# Mutating a minibinder against a bacterial 5'(3')-deoxyribonucleotidase

The target is a 5'(3')-deoxyribonucleotidase from Bacteroidota, a type of enzyme that removes phosphate from deoxyribonucleotides.

Target sequence: MKPRIAIDMDEVMADIEPKFQKIYEREFGEKITRDDYWGQKIYETRDETRYIRDFLHDKGFFRDLEVMPDSQEVIRELMEDHEIFITTAAMEFRSSFEDKYDWLQEHFPFLHWKNFVFCGDKSIIRADYMIDDHVRNLESFQGTGLLFTASHNIHEDRFTRVDNWQQVREYFKTQKAK

The binder is a 68-residue miniprotein that meets it with two helices.

Starting sequence: EELDPEGQAELDEIDRSFQKLYERQQKRAAKMGPEEGQALLDELMEGYEERSAALRARLLERQRAAAQ

Predicted complex (target, then binder):
Amino acid sequence: MKPRIAIDMDEVMADIEPKFQKIYEREFGEKITRDDYWGQKIYETRDETRYIRDFLHDKGFFRDLEVMPDSQEVIRELMEDHEIFITTAAMEFRSSFEDKYDWLQEHFPFLHWKNFVFCGDKSIIRADYMIDDHVRNLESFQGTGLLFTASHNIHEDRFTRVDNWQQVREYFKTQKAK
Amino acid sequence: EELDPEGQAELDEIDRSFQKLYERQQKRAAKMGPEEGQALLDELMEGYEERSAALRARLLERQRAAAQ
């Protein structure tokens, strides 16, 4: 029986930072780099940057996000020995549903729509592994949680950390040997 | 229709954030030519007015859904 892996979309499969950096540059007239917000979310750096979080509600925001490096290749490999589900807390951003669906179909056409889980509260998800950038989702998860590195979680040390998809690949190689 | 206290607090937070952005951009505009500086501020305010109205609408929708 194949183990199940629940994989978060935003900041795990889809890279949100380049788009927020462009929005920041347009709205503030200056560039921002990772060094400016490492340790927190880009819209938490100053009081005036909180405004750009609202852009997550724009129709189309999630449609053209860049693909996290190596994610397509590694997920395809993991599907050989695992049942893969894409889990996203999409309900907070009602305008995102079609964007996220279409984005997944474009970049991950080898995933079936029946394996997409658009939800609000991830605590109902039953799987053997979860890969997520948010600690709160891993805290409520009943299986093995892997924390995917993002700017806002760099100080967390309670979970197995993976910094990129190559480390995800290596992690599951060690699990297969057990 | 009026926002509940939670929704009003969220709207107020974004309004305060924008006010600080606007003040920063006023300083930047003062270093530009008069027409160029005014165009920057006008475009910023127009974008904010649209965004603020959309936020209010979303907060009211959330409020109505919670009441059901």

The site on the target spans helices and adjoining loops. It offers the aromatic rings of Phe28, Tyr51 and Phe55, along with the acidic side chains of Glu27, Glu30, Asp47, Glu48, Asp54 and Asp58. Gly29, His57, Arg46, Arg50 and Arg94 complete the surface.

Nothing here is measured in a lab: structures and outcomes alike come from a model's prediction of the interface. Each step mutates the best design so far, called the baseline, and is compared with it.

## Step 1: p.Arg51His

Arg51, on the binder's second helix, rests against target Tyr51 and Phe55 and forms salt bridges with target Asp54 and Asp58. Replacing it with histidine is predicted to weaken binding greatly, so the baseline stays. The variant cannot be placed reliably on the target. Histidine is shorter and usually neutral, so the loss of those salt bridges may be more than the starting interface can absorb.

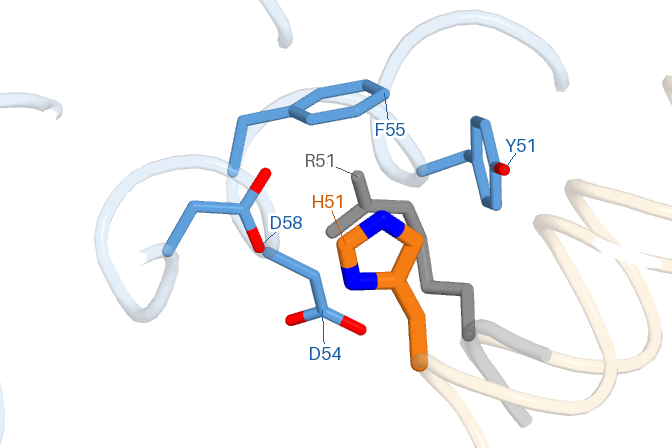
The p.Arg51His mutation, with the old side chain in gray, the new one in orange, and target Tyr51, Asp54, Phe55 and Asp58 in blue. In every panel, a dashed line is a polar contact in that particular model; some don't hold up in repeat predictions, and the text doesn't count them.

## Step 2: p.Leu55Lys

One turn along that helix, binder Leu55 only grazes target Asp54. With lysine there, the design scores about level with the baseline, and the mutation is not kept. Lys55 lies against Asp54 and forms a salt bridge, but binder Arg51 and Arg58 lose their own bridges to that aspartate. The gain and losses plausibly cancel.

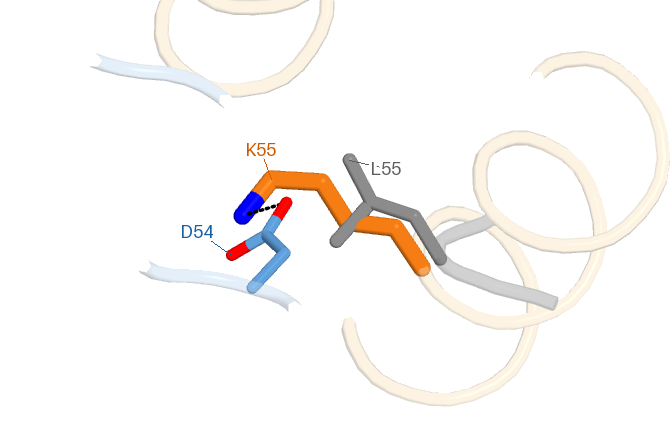
The p.Leu55Lys mutation beside target Asp54.

## Step 3: p.Glu23Lys

Glu23, on the binder's first helix, has no lasting contact with the target. Reversing its charge leaves predicted affinity essentially unchanged, and glutamate stays. The lysine finds no steady partner either, which suggests that positive charge needs a suitable position to benefit from this acidic site.

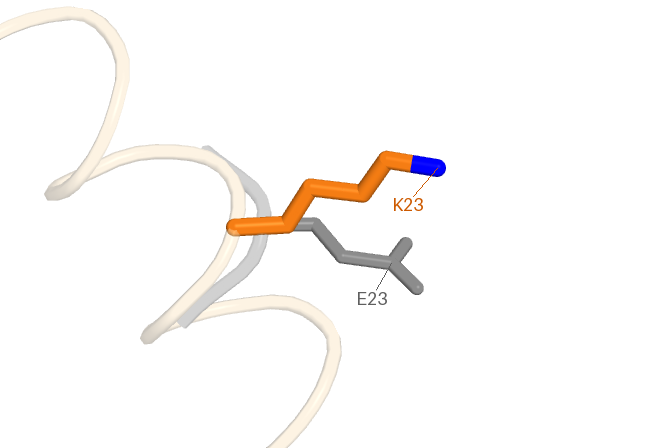
The p.Glu23Lys mutation, with no target residue near enough to draw.

## Step 4: p.Arg28Tyr

Farther along the first helix, binder Arg28 lies against Gly29 in a target loop. Tyrosine here is expected to reduce affinity sharply and is discarded. No dependable bound arrangement emerges. A rigid ring may fit this loop less well than a flexible, positive side chain, particularly with target Glu30 nearby.

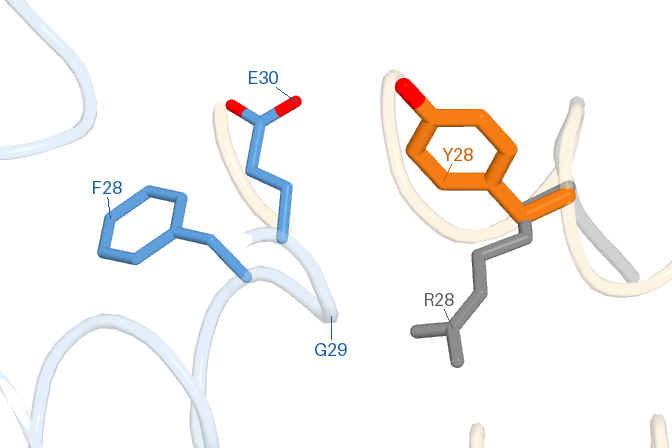
The p.Arg28Tyr mutation with target Phe28, Gly29 and Glu30.

## Step 5: p.Arg51Val

Valine now replaces binder Arg51, the partner of target Tyr51, Phe55, Asp54 and Asp58. The variant scores far below the baseline and is dropped. Its position on the target is uncertain, but a short hydrocarbon side chain cannot offer the aspartates a charge or a hydrogen bond, which probably contributes.

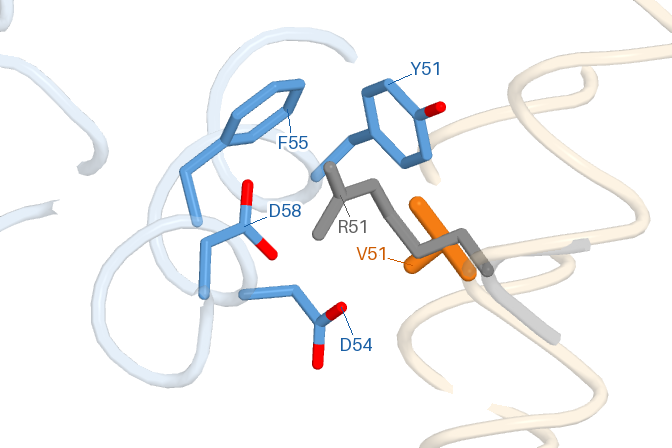
The p.Arg51Val mutation, laid onto the baseline's pose, with target Tyr51, Asp54, Phe55 and Asp58.

## Step 6: p.Leu55Tyr + p.Arg58Lys + p.Glu61Lys

All three positions lie on the binder's second helix. Leu55 brushes target Asp54, Arg58 forms a salt bridge with that aspartate while touching and hydrogen bonding to target His57, and Glu61 pairs with target Arg94.

The combination is predicted to weaken binding severely and is not adopted. It yields no trustworthy complex. Lys61 would put a positive charge opposite target Arg94, but the bulky tyrosine or the shorter side chain at position 58 could also be responsible.

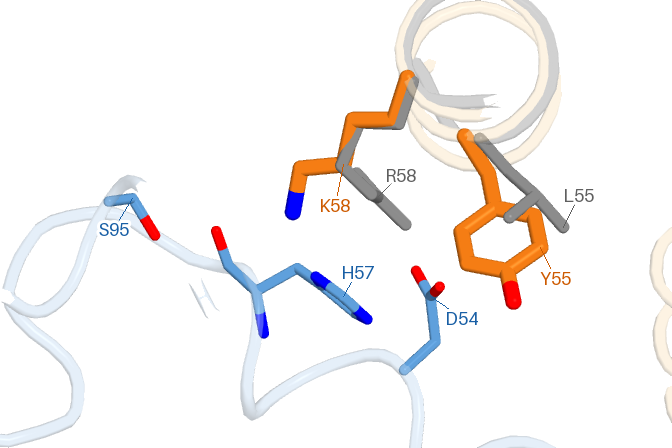
The p.Leu55Tyr and p.Arg58Lys mutations, laid onto the baseline's pose, with target Asp54, His57 and Ser95.

## Step 7: p.Arg24Lys + p.Arg28Trp + p.Glu61Lys

Binder Arg24 forms salt bridges with target Glu30 and Glu48, close to the like charge of target Arg46. Binder Arg28 touches target Gly29, and binder Glu61 pairs with target Arg94.

This variant falls far below the baseline, which is retained. The prediction gives no reliable contacts to inspect. A ring at position 28 echoes step 4 and the charge reversal at 61 echoes step 6, so there are several suspects.

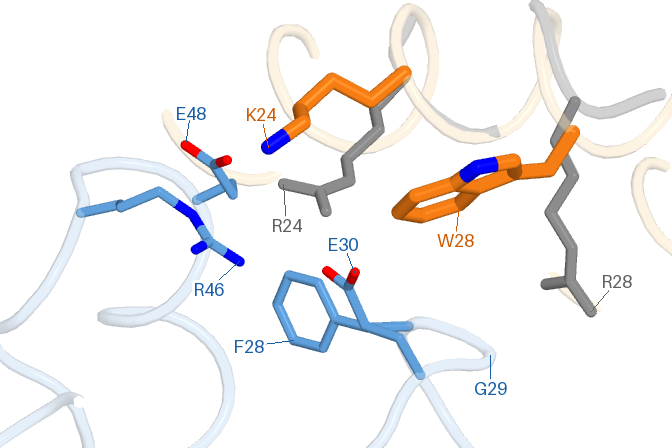
The p.Arg24Lys and p.Arg28Trp mutations, laid onto the baseline's pose, with target Phe28, Gly29, Glu30, Arg46 and Glu48.

## Step 8: p.Glu13Asp

Glu13, on the binder's first helix, makes a salt bridge with target Arg50. Shortening it to aspartate has no appreciable effect on predicted binding, so glutamate remains. Asp13 makes the same bridge, suggesting that either length of acidic side chain serves.

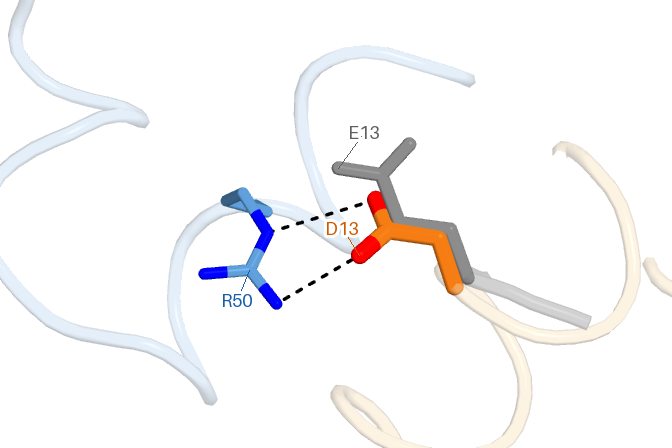
The p.Glu13Asp mutation beside target Arg50.

## Step 9: p.Leu21Asn + p.Gln25Met + p.Arg51His

On the binder's first helix, Leu21 sits against target Phe28 and Tyr51, while Gln25 only skims target Glu27 and Phe28. On the second, Arg51 engages target Tyr51, Phe55, Asp54 and Asp58. Together, the mutations are predicted to strengthen binding greatly, and all three enter the baseline.

Asn21 keeps contact with both rings and adds hydrogen bonds to target Tyr51 and the backbone of target Glu27. Met25 settles against target Phe28. His51 hydrogen bonds to target Asp54 and Asp58 and touches Asp54 and Phe55.

Nearby contacts shift too. Binder Ile14 now meets target Tyr51 and Asp54, binder Ser17 trades a hydrogen bond to the backbone of target Glu48 for one to that of Arg50, and binder Arg24 loses its bridge to Glu48.

The histidine that scores so poorly alone in step 1 is thus acceptable in new company. A better fit around target Phe28 and Tyr51 may be the reason, though the contributions of Asn21 and Met25 cannot be separated.

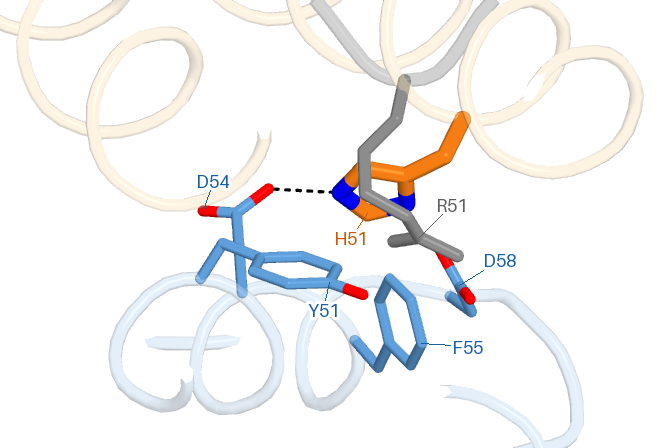
The p.Arg51His mutation with target Tyr51, Asp54, Phe55 and Asp58.

## Step 10: p.Tyr22Phe

Binder Tyr22, on the first helix, makes no persistent target contact. Phenylalanine scores on a par with the baseline and is not carried forward. It also stays clear of the target, so the missing hydroxyl appears to matter little to the interface.

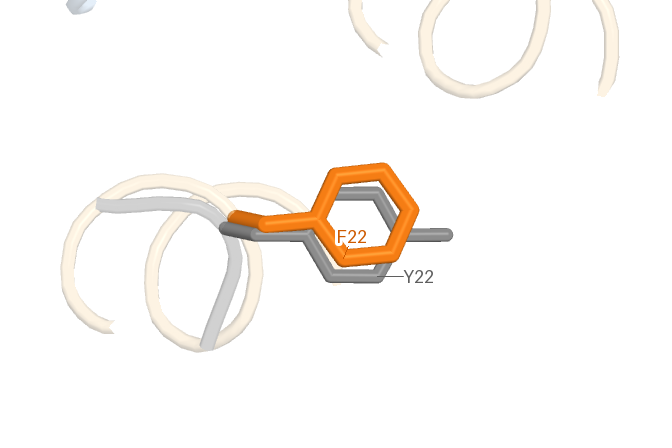
The p.Tyr22Phe mutation, with no target residue close enough to show.

## Step 11: p.Leu55Lys

Binder Leu55 still makes only glancing contact with target Asp54. In this baseline, lysine is expected to enhance affinity, and it is kept.

Lys55 rests against Asp54 and forms a salt bridge with it. Binder His51 gives up that aspartate and leans on target Asp58. In step 2, the same mutation displaces existing salt bridges, whereas here binder Arg58 keeps its bridge and position 51 has none to lose. That may be why the added charge now pays off.

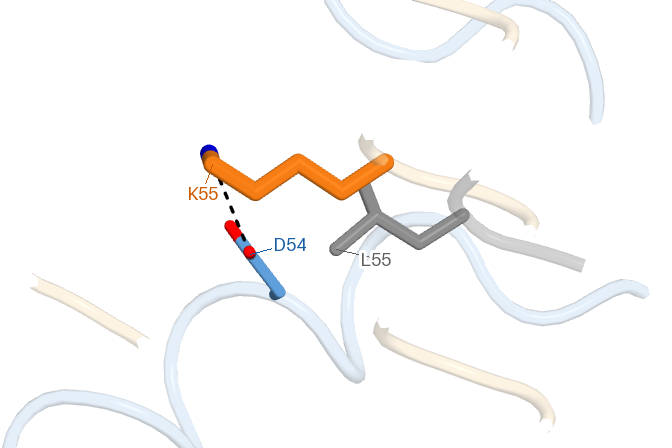
The p.Leu55Lys mutation next to target Asp54.

## Step 12: p.Glu13Leu + p.Phe18Tyr + p.Glu61Lys

In the current baseline, binder Glu13 has no steady partner. Binder Phe18, also on the first helix, touches target Tyr51, and binder Glu61 pairs with target Arg94.

The trio is expected to reduce affinity greatly and is set aside. No credible docking arrangement results. Every combination containing Lys61 has fared badly, consistent with repulsion from target Arg94, but that mutation has not been tested alone, and the other two may contribute.

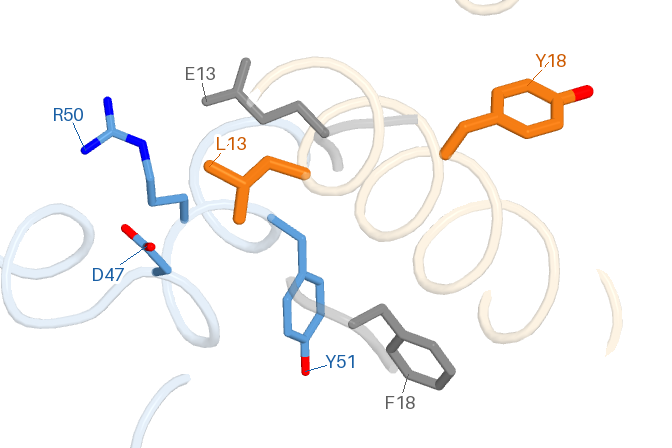
The p.Glu13Leu and p.Phe18Tyr mutations with target Asp47, Arg50 and Tyr51.

## Step 13: p.Ser17Ala

Ser17, on the binder's first helix, hydrogen bonds to the target backbone at Asp47, Arg50 and Tyr51, and also rests against Tyr51. Alanine is predicted to weaken binding, so serine stays.

Ala17 touches target Glu48 and Tyr51, and binder Asn21 gains contact with Glu48, but the serine's hydrogen bonds are gone. Since the two residues differ only by a hydroxyl, those bonds seem to be worth more than the extra packing.

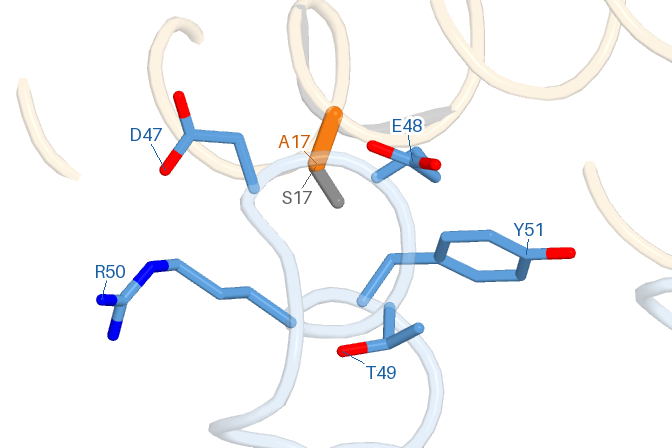
The p.Ser17Ala mutation with target Asp47, Glu48, Thr49, Arg50 and Tyr51.

## Step 14: p.Phe18Pro + p.Arg28Val + p.His51Phe

Binder Phe18 contacts target Tyr51, and binder Arg28 lies against target Gly29, hydrogen bonding to its backbone. Binder His51 touches target Phe55 and Asp58 and hydrogen bonds to the latter.

The variant scores far below the baseline and is rejected. Its placement is unresolved, and each mutation has a possible cost: proline disrupts helices, valine lacks arginine's reach, and a phenylalanine ring cannot replace histidine's hydrogen bond.

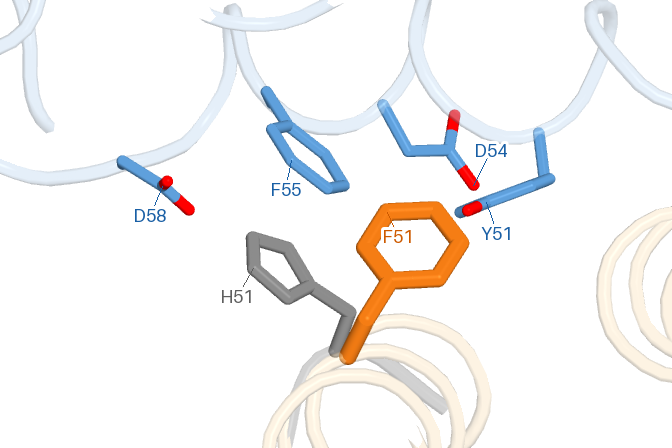
The p.His51Phe mutation, laid onto the baseline's pose, with target Tyr51, Asp54, Phe55 and Asp58.

## Step 15: p.Met25Leu + p.His51Arg + p.Lys55Leu

Binder Met25 sits against target Phe28, binder His51 meets target Phe55 and Asp58, and binder Lys55 pairs with target Asp54. These mutations, two of which restore starting residues, are expected to reduce affinity, and the baseline holds.

Leu25 scarcely reaches target Glu27 and Phe28, and Leu55 only brushes Asp54. Arg51 touches target Asp54 and Phe55 and bridges to Asp58, while binder Arg24 loses contact with target Glu48. Undoing step 11 probably explains some of the decline, though the three effects are entangled.

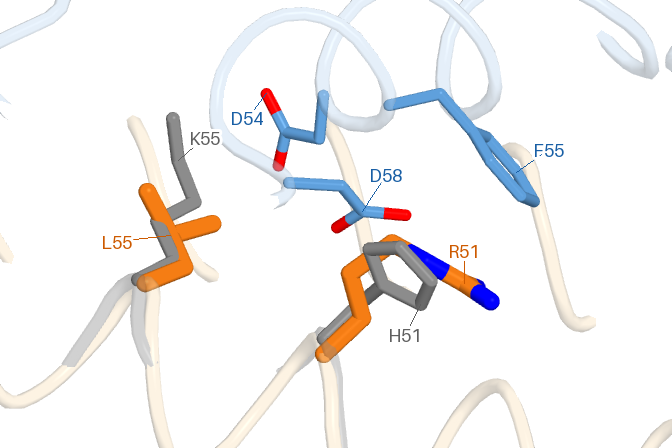
The p.His51Arg and p.Lys55Leu mutations with target Asp54, Phe55 and Asp58.

## Step 16: p.Arg24Ile + p.Met25Leu + p.Arg28Gln

Binder Arg24 bridges to target Glu30, hydrogen bonds to the backbone of target Phe28 and touches target Glu48. Binder Met25 and Arg28 contact target Phe28 and Gly29, respectively.

Replacing all three is predicted to weaken binding drastically, and none is kept. The bound geometry is too uncertain to interpret. Removing two long, positive hydrogen bond donors beside an acidic loop is a plausible cause, although Leu25 may share the blame.

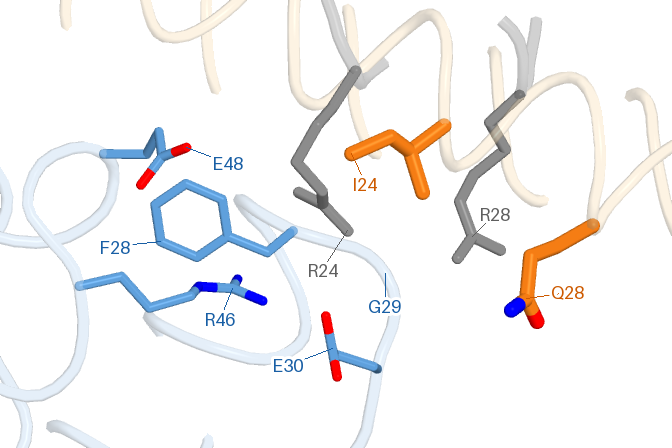
The p.Arg24Ile and p.Arg28Gln mutations with target Phe28, Gly29, Glu30, Arg46 and Glu48.

## Step 17: p.Ile14Phe

Ile14, on the binder's first helix, lies against target Tyr51. With phenylalanine, the design scores above the baseline and replaces it. Phe14 contacts both Tyr51 and target Asp54, while binder Tyr48 loses touch with Tyr51 and binder His51 keeps only its hydrogen bond at target Asp58. The larger ring probably covers this patch well enough to outweigh those losses.

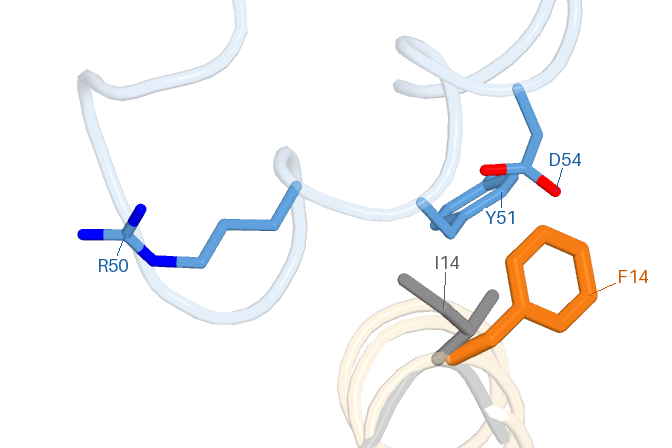
The p.Ile14Phe mutation with target Arg50, Tyr51 and Asp54.

## The resulting design

The best design carries p.Ile14Phe + p.Leu21Asn + p.Gln25Met + p.Arg51His + p.Leu55Lys. It scores far above the starting design, and its interface is predicted with confidence.

Final sequence: EELDPEGQAELDEFDRSFQKNYERMQKRAAKMGPEEGQALLDELMEGYEEHSAAKRARLLERQRAAAQ

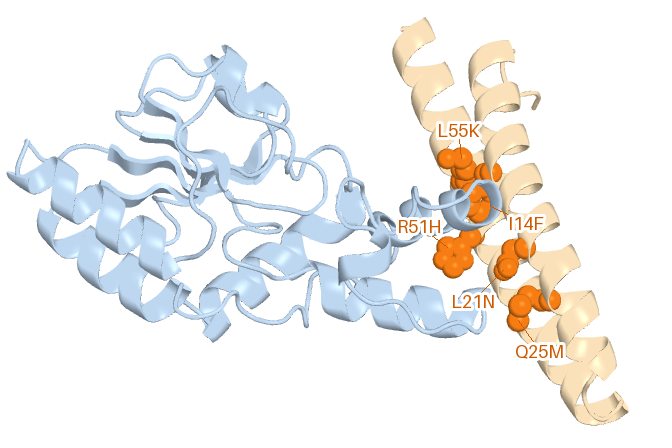
The whole final complex, with the target in pale blue, the binder in pale orange, and side chains that differ from the start as orange spheres.

## What this target wants from a binder

The predictions favor a first helix that covers the target's aromatic rings and supplies hydrogen bonds around them. Binder Phe14 and Phe18 lie against target Tyr51, binder Met25 meets target Phe28, and the polar binder Asn21 touches both rings. At binder position 17, a small hydroxyl that reaches the target backbone is preferred to alanine. Long, positive side chains at binder positions 24 and 28 suit the target's Phe28 to Glu30 stretch.

On the second helix, the predictions favor polar and charged partners: Lys55 and Arg58 for target Asp54, a hydrogen bond donor at position 51 for target Asp58, and probably an acid at 61 for target Arg94. Context matters, since binder His51 does well only alongside Asn21 and Met25, and Lys55 helps only once those three are present.

The predictions argue against tyrosine at binder position 28, valine at 51 and alanine at 17. Lysine at 61, proline at 18 and replacements for Arg24 also look risky, though that evidence comes only from combinations. The single mutations tried at binder positions 13, 22 and 23 make little predicted difference.